# Redesigning a minibinder against a bacterial ferredoxin

Our target is a bacterial ferredoxin, a member of a family of small iron-sulfur proteins that carry electrons. The site we are looking at spans the edge of a beta sheet and the loops around it. Facing it is an 82-residue minibinder.

Target sequence: MKYKKHVFICTNDKPAPKKCCGSEKGMELVEAFKASLTEKGLQKEIRAQRAGCLDTCAFGPSVVVYPEGIFYGKVTPEDVEEIVNEHLINDKPVDRLKLDF

Starting binder: RHLILDRPNFLLVVEPPPPGIDPDNVRIIVAEYDPDPDPIATVMTVSRDRRVIERRVRRELRRLSEEDLQDILRLTYEWLDQ

Folding the sequences together gives this model.
Amino acid sequence: MKYKKHVFICTNDKPAPKKCCGSEKGMELVEAFKASLTEKGLQKEIRAQRAGCLDTCAFGPSVVVYPEGIFYGKVTPEDVEEIVNEHLINDKPVDRLKLDF
Amino acid sequence: RHLILDRPNFLLVVEPPPPGIDPDNVRIIVAEYDPDPDPIATVMTVSRDRRVIERRVRRELRRLSEEDLQDILRLTYEWLDQ
């Protein structure tokens, strides 16, 4: 892969009554991931970007990390630094946030 | 399992949909490398019907070259045939 890891953050909005990740909450997470990666000088090795619906909106806000294909749910901006440090840098998924389908 | 392939201009992911979605669907993610600093990754959850897949891929990814579109379609069909 061009990047060591790809992080996709759901920014999908759906009209009520369907639950969705919400574009505002999703973009807050995108910005938090990008800020953390830039601060650490990793923006050329790890890419975080918004994505359309990942079909996990019931668990939103949701994030997926490739190449592992690991989904995280109910992610908050406070969780971002842990995901970056543990999973994105050290290859240790954050088990408390993992969606277990 | 999922297919994850690094192509010259994009990352391609092909995989089953998550639980709760009709398992006769396929998820296709195309993340382009070259757009401006905040591109959206295209996520398509579609029927495994090849005509439906081709129509959706061509509609959602019109900006890609014909070579890239055929690459996405060929690799998706190969994954479906496993």

Every structure and binding outcome here comes from computation, with nothing measured. Mutations are always in the binder, and we compare each variant with the template, meaning the best design so far.

## M44I

We begin in the binder's fourth strand, where M44 makes no lasting contact with the target. Predicted affinity after M44I is essentially unchanged. Isoleucine makes none either, and although binder R27 now rests on target F71, we keep the starting template.

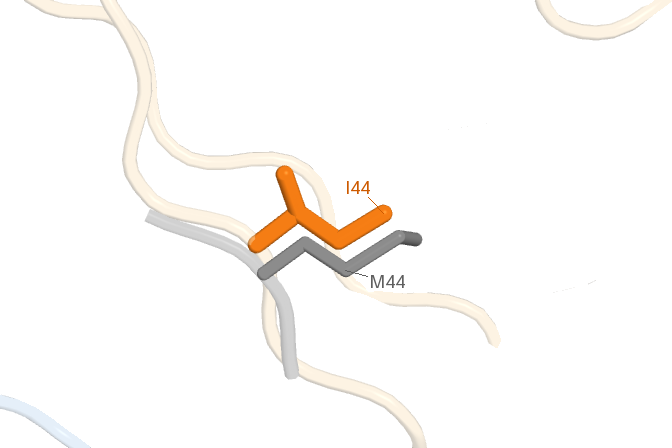
M44I has no target residue near enough to draw; in these close-ups the old side chain is gray, the new one orange and the target blue. The close-ups each come from a single predicted structure, whose polar contacts are dashed; the discussion ignores those that don't recur across predictions.

## V52E

Binder V52, in the first helix, also sits clear of the target. What we model here is V52E, and it appears to leave binding unaffected. The glutamate finds no partner, which probably explains why the added charge matters so little.

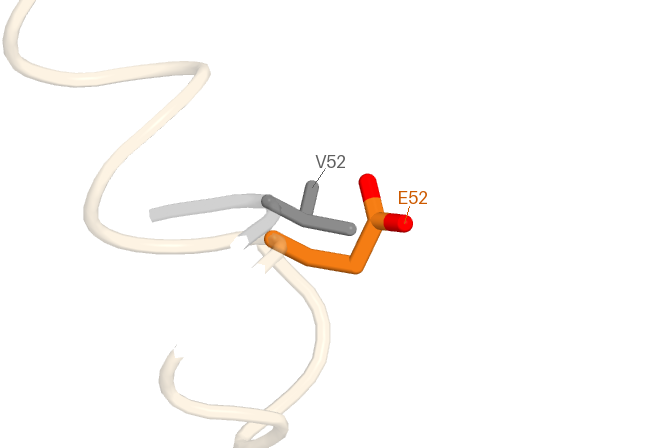
V52E is shown with no target residue in range.

## R27Q

In the third strand, binder R27 lies against target L54 and hydrogen bonds to its backbone. As for R27Q, predicted binding is about the same. Glutamine only grazes target L54, D55, Y66 and F71, so the arginine's contacts seem dispensable. The template stays.

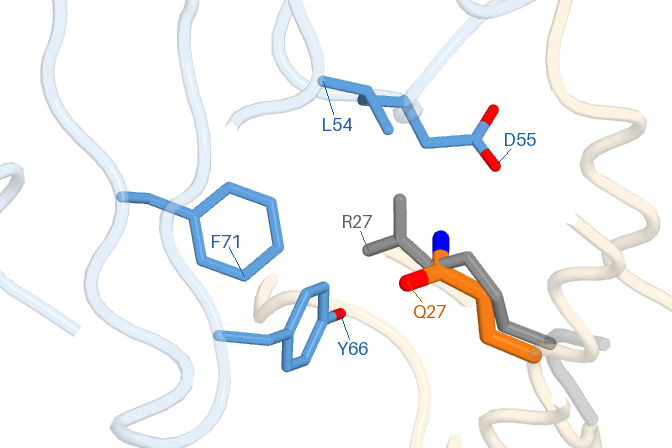
R27Q is shown with target L54, D55, Y66 and F71.

## P18V

Now we move to a binder loop, where P18 touches target F101. With P18V in place, predicted binding is stronger than for the template. Valine keeps F101 and also reaches target D55 and F71. Binder R27 settles on F71 too, while binder V43 loses touch with target G52 and C53. The branched, nonpolar side chain probably covers this aromatic patch more fully than proline. We carry P18V forward.

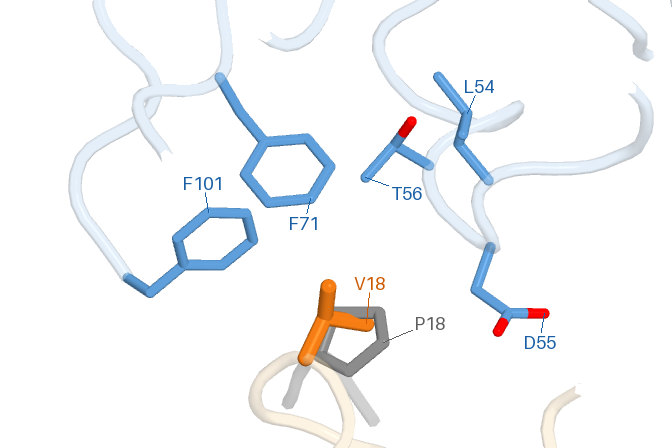
P18V is shown with target L54, D55, T56, F71 and F101.

## H2D

Near the binder's N-terminus, H2 hydrogen bonds to the backbone of target P67. Against the template, H2D is predicted to bind equally well. Aspartate holds no stable contact, suggesting that this peripheral bond contributes little. We keep the histidine.

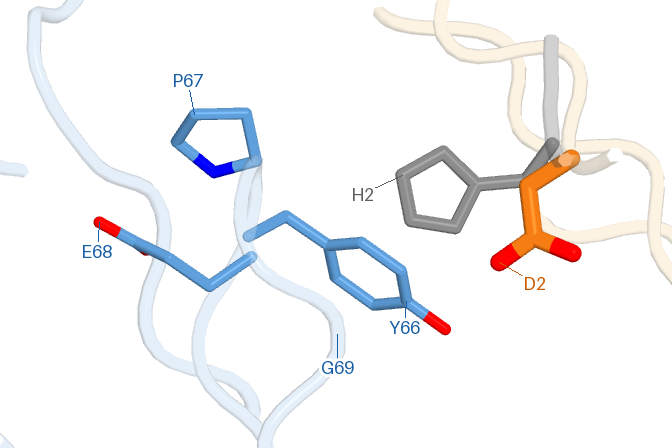
H2D is shown with target Y66, P67, E68 and G69.

## A41S

Binder A41, in the fourth strand, nestles against target F8 and A51 and pairs backbone to backbone with target R50 and G52. Predicted affinity after A41S is reduced. Yet serine keeps those contacts and adds a hydrogen bond to the R50 backbone. One reading is that this snug, nonpolar spot suits a methyl group, and the new bond cannot repay the cost of taking a hydroxyl out of water.

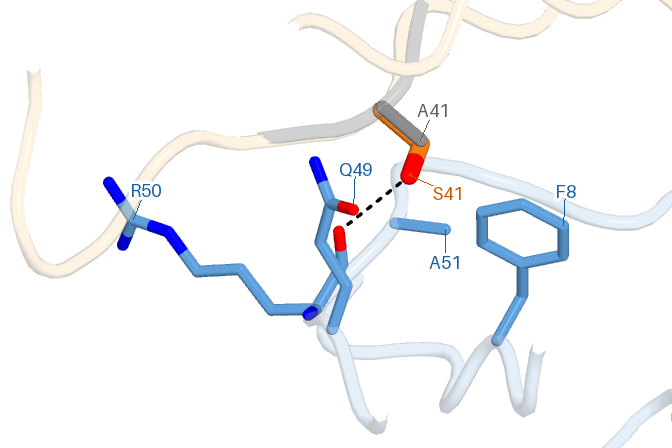
A41S is shown with target F8, Q49, R50 and A51.

## A31V, P39T and A41I

Binder A31, in the third strand, touches target F8, as does A41 at the strand pairing. Binder loop residue P39 makes a backbone hydrogen bond to target Q49. Modeled together, A31V, P39T and A41I appear to impair binding. V31 and T39 keep the old contacts, but I41, while reaching Q49, loses the backbone bonds to target R50 and G52. Its bulk may push the strands apart, though we cannot separate the three mutations.

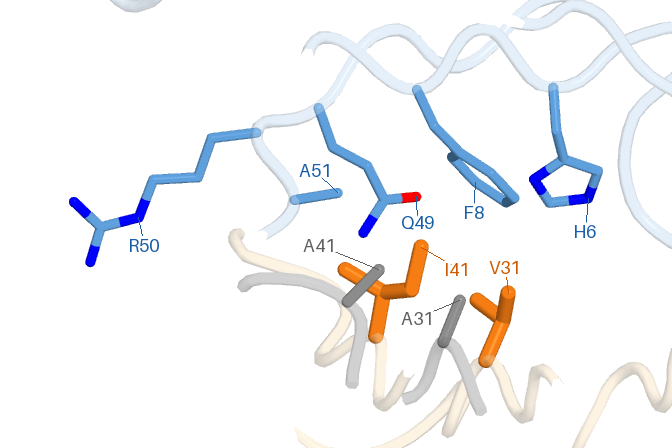
A41I and A31V are shown with target H6, F8, Q49, R50 and A51.

## R27G, I40Y and A41G

In our template, binder R27 contacts target L54 and F71, binder loop residue I40 lies on target R50 and A51, and A41 meets target F8 and A51. With R27G, I40Y and A41G, predicted binding suffers. Tyrosine adds a hydrogen bond to the target's G52 backbone, but G27 loses its contacts and G41 keeps only the backbone pairing. Binder V18 also slips off target D55 and F71. Lost packing and floppier strands are plausible causes, with no single mutation to blame.

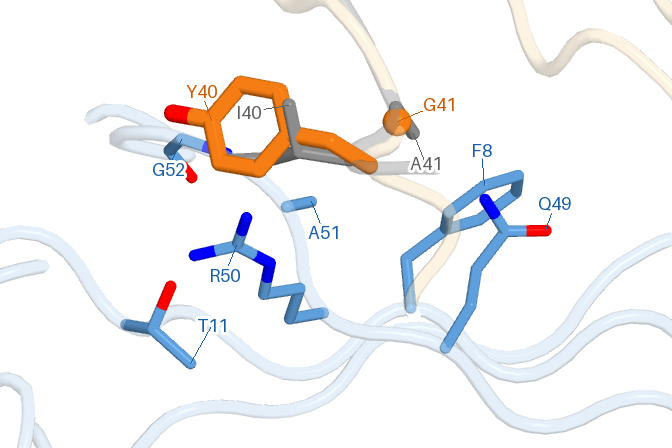
A41G and I40Y are shown with target F8, T11, Q49, R50, A51 and G52.

## V13E

In the second strand, binder V13 leans on target Y66. With V13E in place, binding is expected to be weaker than for the template. Glutamate still touches Y66, so the contacts alone don't explain it. Holding a charge against an aromatic ring, near the binder's own E15, may be costly.

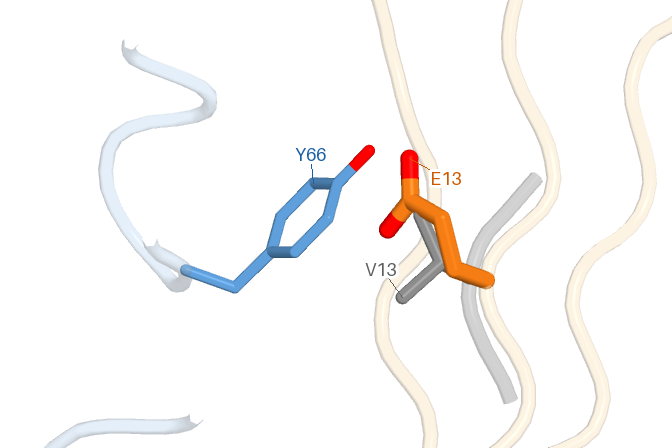
V13E is shown with target Y66.

## A31L

We return to binder A31, which touches target F8. Compared with the template, A31L is predicted to bind about as well. Leucine extends to target R47 and Q49, while binder E32 loses its backbone bond to R47 and binder Y33 leaves target Y3. There seems to be room here, but gains and losses may cancel. We keep alanine.

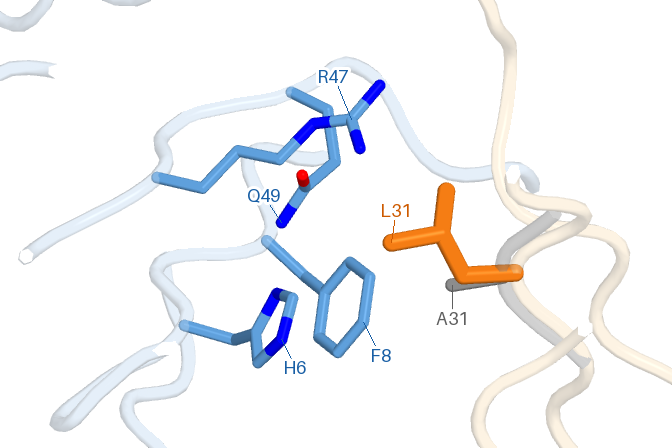
A31L is shown with target H6, F8, R47 and Q49.

## L11F

Binder L11, in the second strand, sits against target M1 and H6. Predicted affinity after L11F is improved. Phenylalanine keeps both and reaches target F8 and Y66, and binder Y33 now rests on H6 as well. The larger ring probably fills out an aromatic cluster that leucine only partly covers. L11F joins P18V in the template.

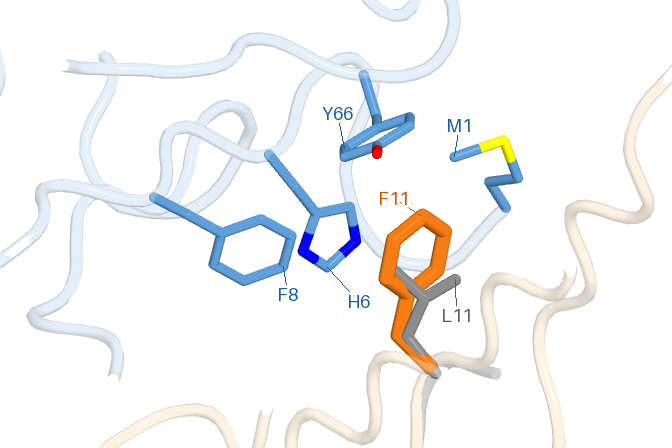
L11F is shown with target M1, H6, F8 and Y66.

## P37F

Binder P37 lies in a loop with no persistent target contact. When we model P37F, binding appears unaffected. The ring finds nothing on the target to rest against. Neighboring D38 gains a salt bridge with target R47, to no evident benefit, and the template stands.

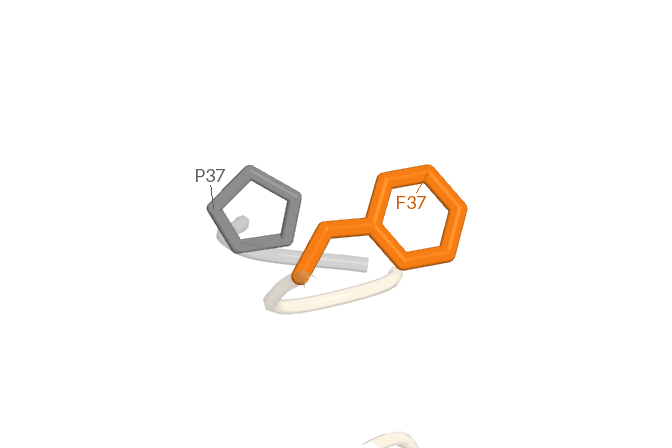
P37F is shown with no target residue close enough to appear.

## V43L

In the fourth strand, binder V43 touches target L54. When it comes to V43L, predicted binding suffers. Leucine still meets L54, but binder A41 loses its backbone bond with target G52, and binder V18 leaves target F101. Valine favors strands, and the longer side chain may nudge this one out of position.

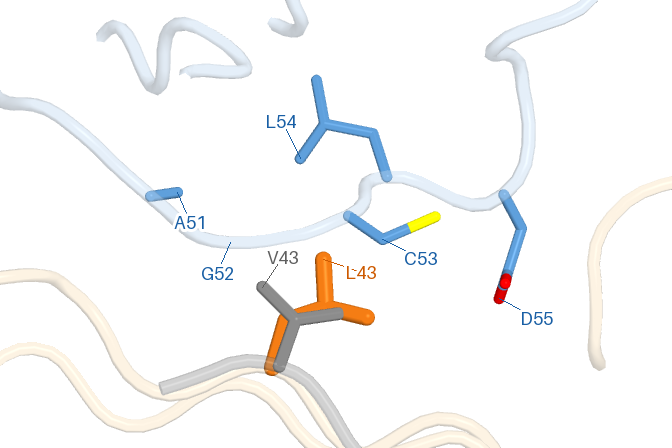
V43L is shown with target A51, G52, C53, L54 and D55.

## R27Q, E32Q and I40E

Binder R27 contacts target L54 and F71, E32 in the third strand makes a backbone bond to target R47, and I40 lies on target R50 and A51. With R27Q, E32Q and I40E in place, predicted binding is stronger than for the template. Q27 only brushes the target, and Q32 keeps the backbone bond. E40 retains the packing and adds a hydrogen bond to the target's G52 backbone. Elsewhere, binder H2 engages target Y66 and P67, and binder V18 reaches target T56.

A negative charge beside target R50 is chemically sensible, and R27Q alone made little difference on an earlier template. Still, neither E32Q nor I40E is tested alone, so the credit goes to the group. We carry all three forward.

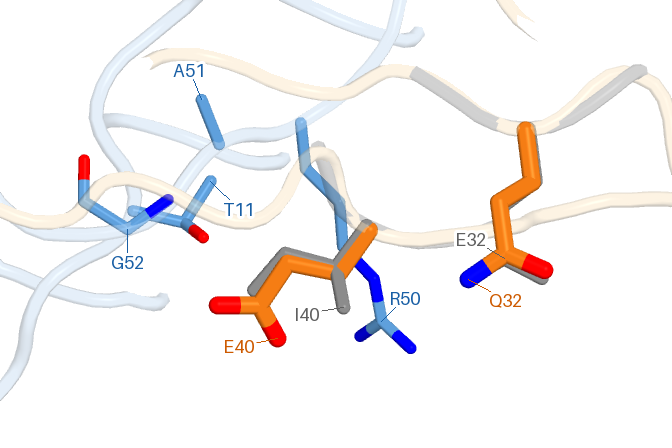
I40E and E32Q are shown with target T11, R50, A51 and G52.

## A41M

Binder A41 still sits against target F8 and A51, its backbone paired with target R50 and G52. Against the template, A41M is predicted to bind far worse. Methionine keeps the packing but loses the G52 bond, while binder I29 leaves target F8 and binder H2 lets go of target Y66 and P67. The likely reason is crowding in a space sized for alanine.

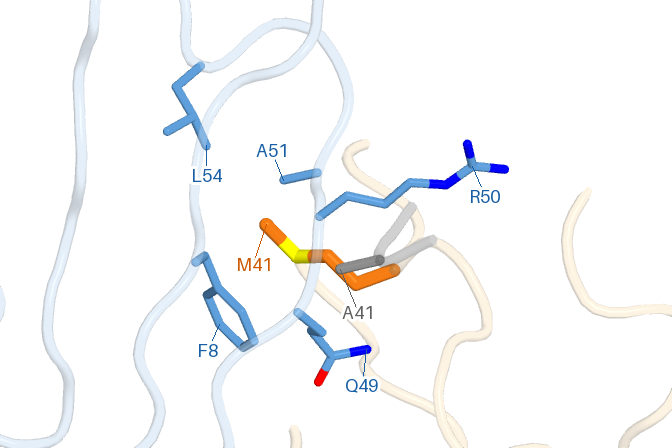
A41M is shown with target F8, Q49, R50, A51 and L54.

## V13L, V18W and I29V

Binder V13 touches target Y66, V18 covers target D55, T56, F71 and F101, and I29 in the third strand bridges target F8 and Y66. Predicted affinity after V13L, V18W and I29V is sharply reduced. L13 keeps Y66, but W18 holds only F71, and V29 merely skims F8. Binder F11 also loses target M1 and Y66. Tryptophan may be too large and valine too short, though their effects are entangled.

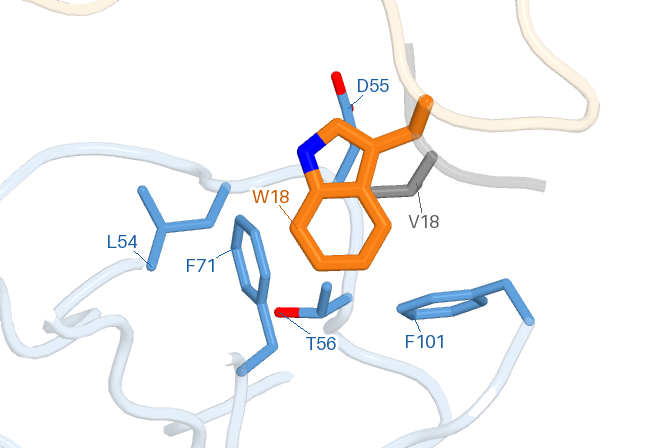
V18W is shown with target L54, D55, T56, F71 and F101.

## F11S

Binder F11 spans target M1, H6, F8 and Y66. The modeled mutation is F11S, and it appears to impair binding severely. Serine hardly reaches H6, and binder Y33 loses its hold on that histidine too. Phenylalanine beats both leucine and serine in these predictions, which suggests that the aromatic cluster rewards a large nonpolar surface.

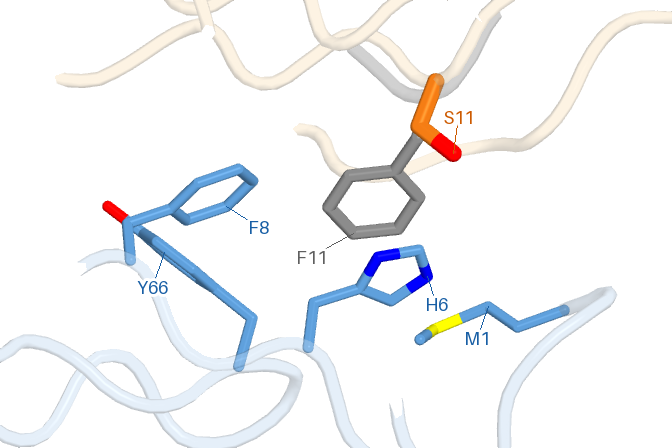
F11S is shown with target M1, H6, F8 and Y66.

## P19L

Binder loop residue P19 rests on target F101. In the case of P19L, predicted binding suffers. Leucine touches F101 as well, so the local contacts offer no explanation. Proline's rigidity may help hold the loop in shape.

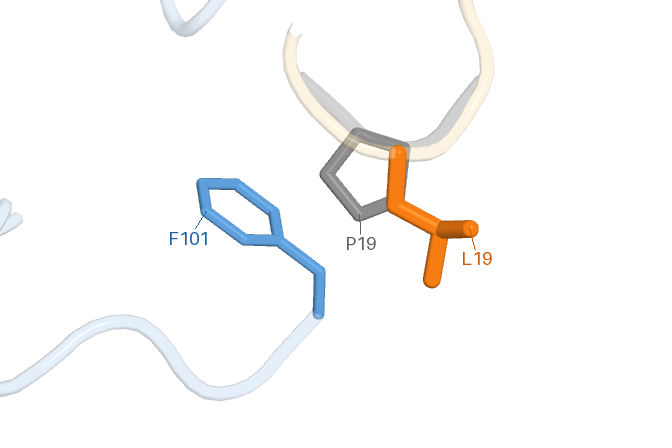
P19L is shown with target F101.

## D6V, Q27W and V43H

In the first strand, binder D6 touches target M1 and hydrogen bonds to the backbone of target K2. Binder Q27 brushes target L54, D55 and F71, and V43 lies along target G52, C53 and L54. With D6V, Q27W and V43H in place, predicted binding is much weaker than for the template.

W27 gains packing on L54 and F71 and a hydrogen bond to D55. However, V6 loses the K2 bond, H43 trades its packing for a bond to the C53 backbone, and binder F11 leaves M1. Trouble at position 43 would agree with V43L, but this variant cannot isolate it.

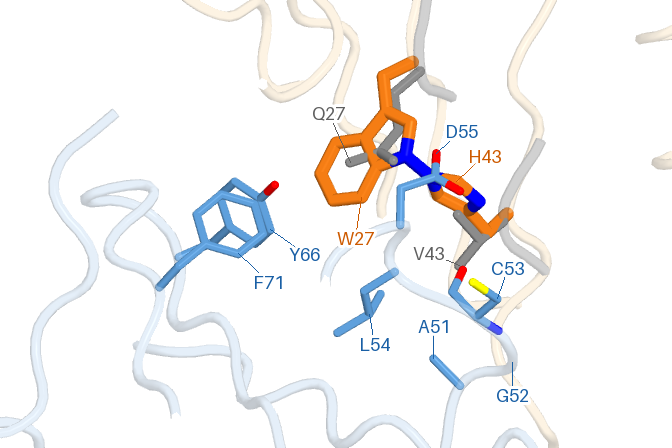
V43H and Q27W are shown with target A51, G52, C53, L54, D55, Y66 and F71.

## The resulting design

The best design overall carries L11F, P18V, R27Q, E32Q and I40E. It is predicted to bind far better than the start, with a confidently modeled interface.

Final binder: RHLILDRPNFFLVVEPPVPGIDPDNVQIIVAQYDPDPDPEATVMTVSRDRRVIERRVRRELRRLSEEDLQDILRLTYEWLDQ

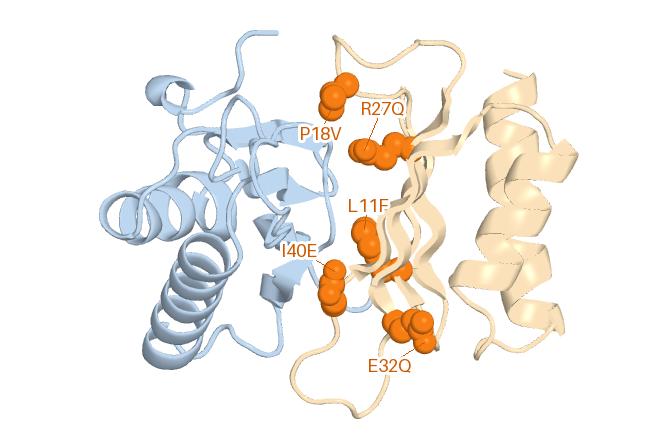
The whole final complex is shown with the target pale blue, the binder pale orange and the side chains that differ from the start as orange spheres.

## What this target wants

The predictions favor nonpolar coverage of the target's aromatic residues. That means a large ring at binder position 11, meeting target H6, F8 and Y66, with V13 and I29 alongside. It also means a compact valine at binder position 18, against target F71 and F101, with proline next door.

They also favor an undisturbed strand pairing with target R50 and G52, with alanine at binder position 41 and valine at 43. Glutamate at binder position 40 fits beside this pairing, though it is supported only together with Q27 and Q32.

Binder positions 2, 27, 31, 37, 44 and 52 tolerate the single mutations tried, without predicted gain. What the predictions discourage is extra bulk at 41 or 43, a hydroxyl at 41, a charge at 13, a small side chain at 11 and leucine at 19. An added hydrogen bond alone does not ensure better predicted binding.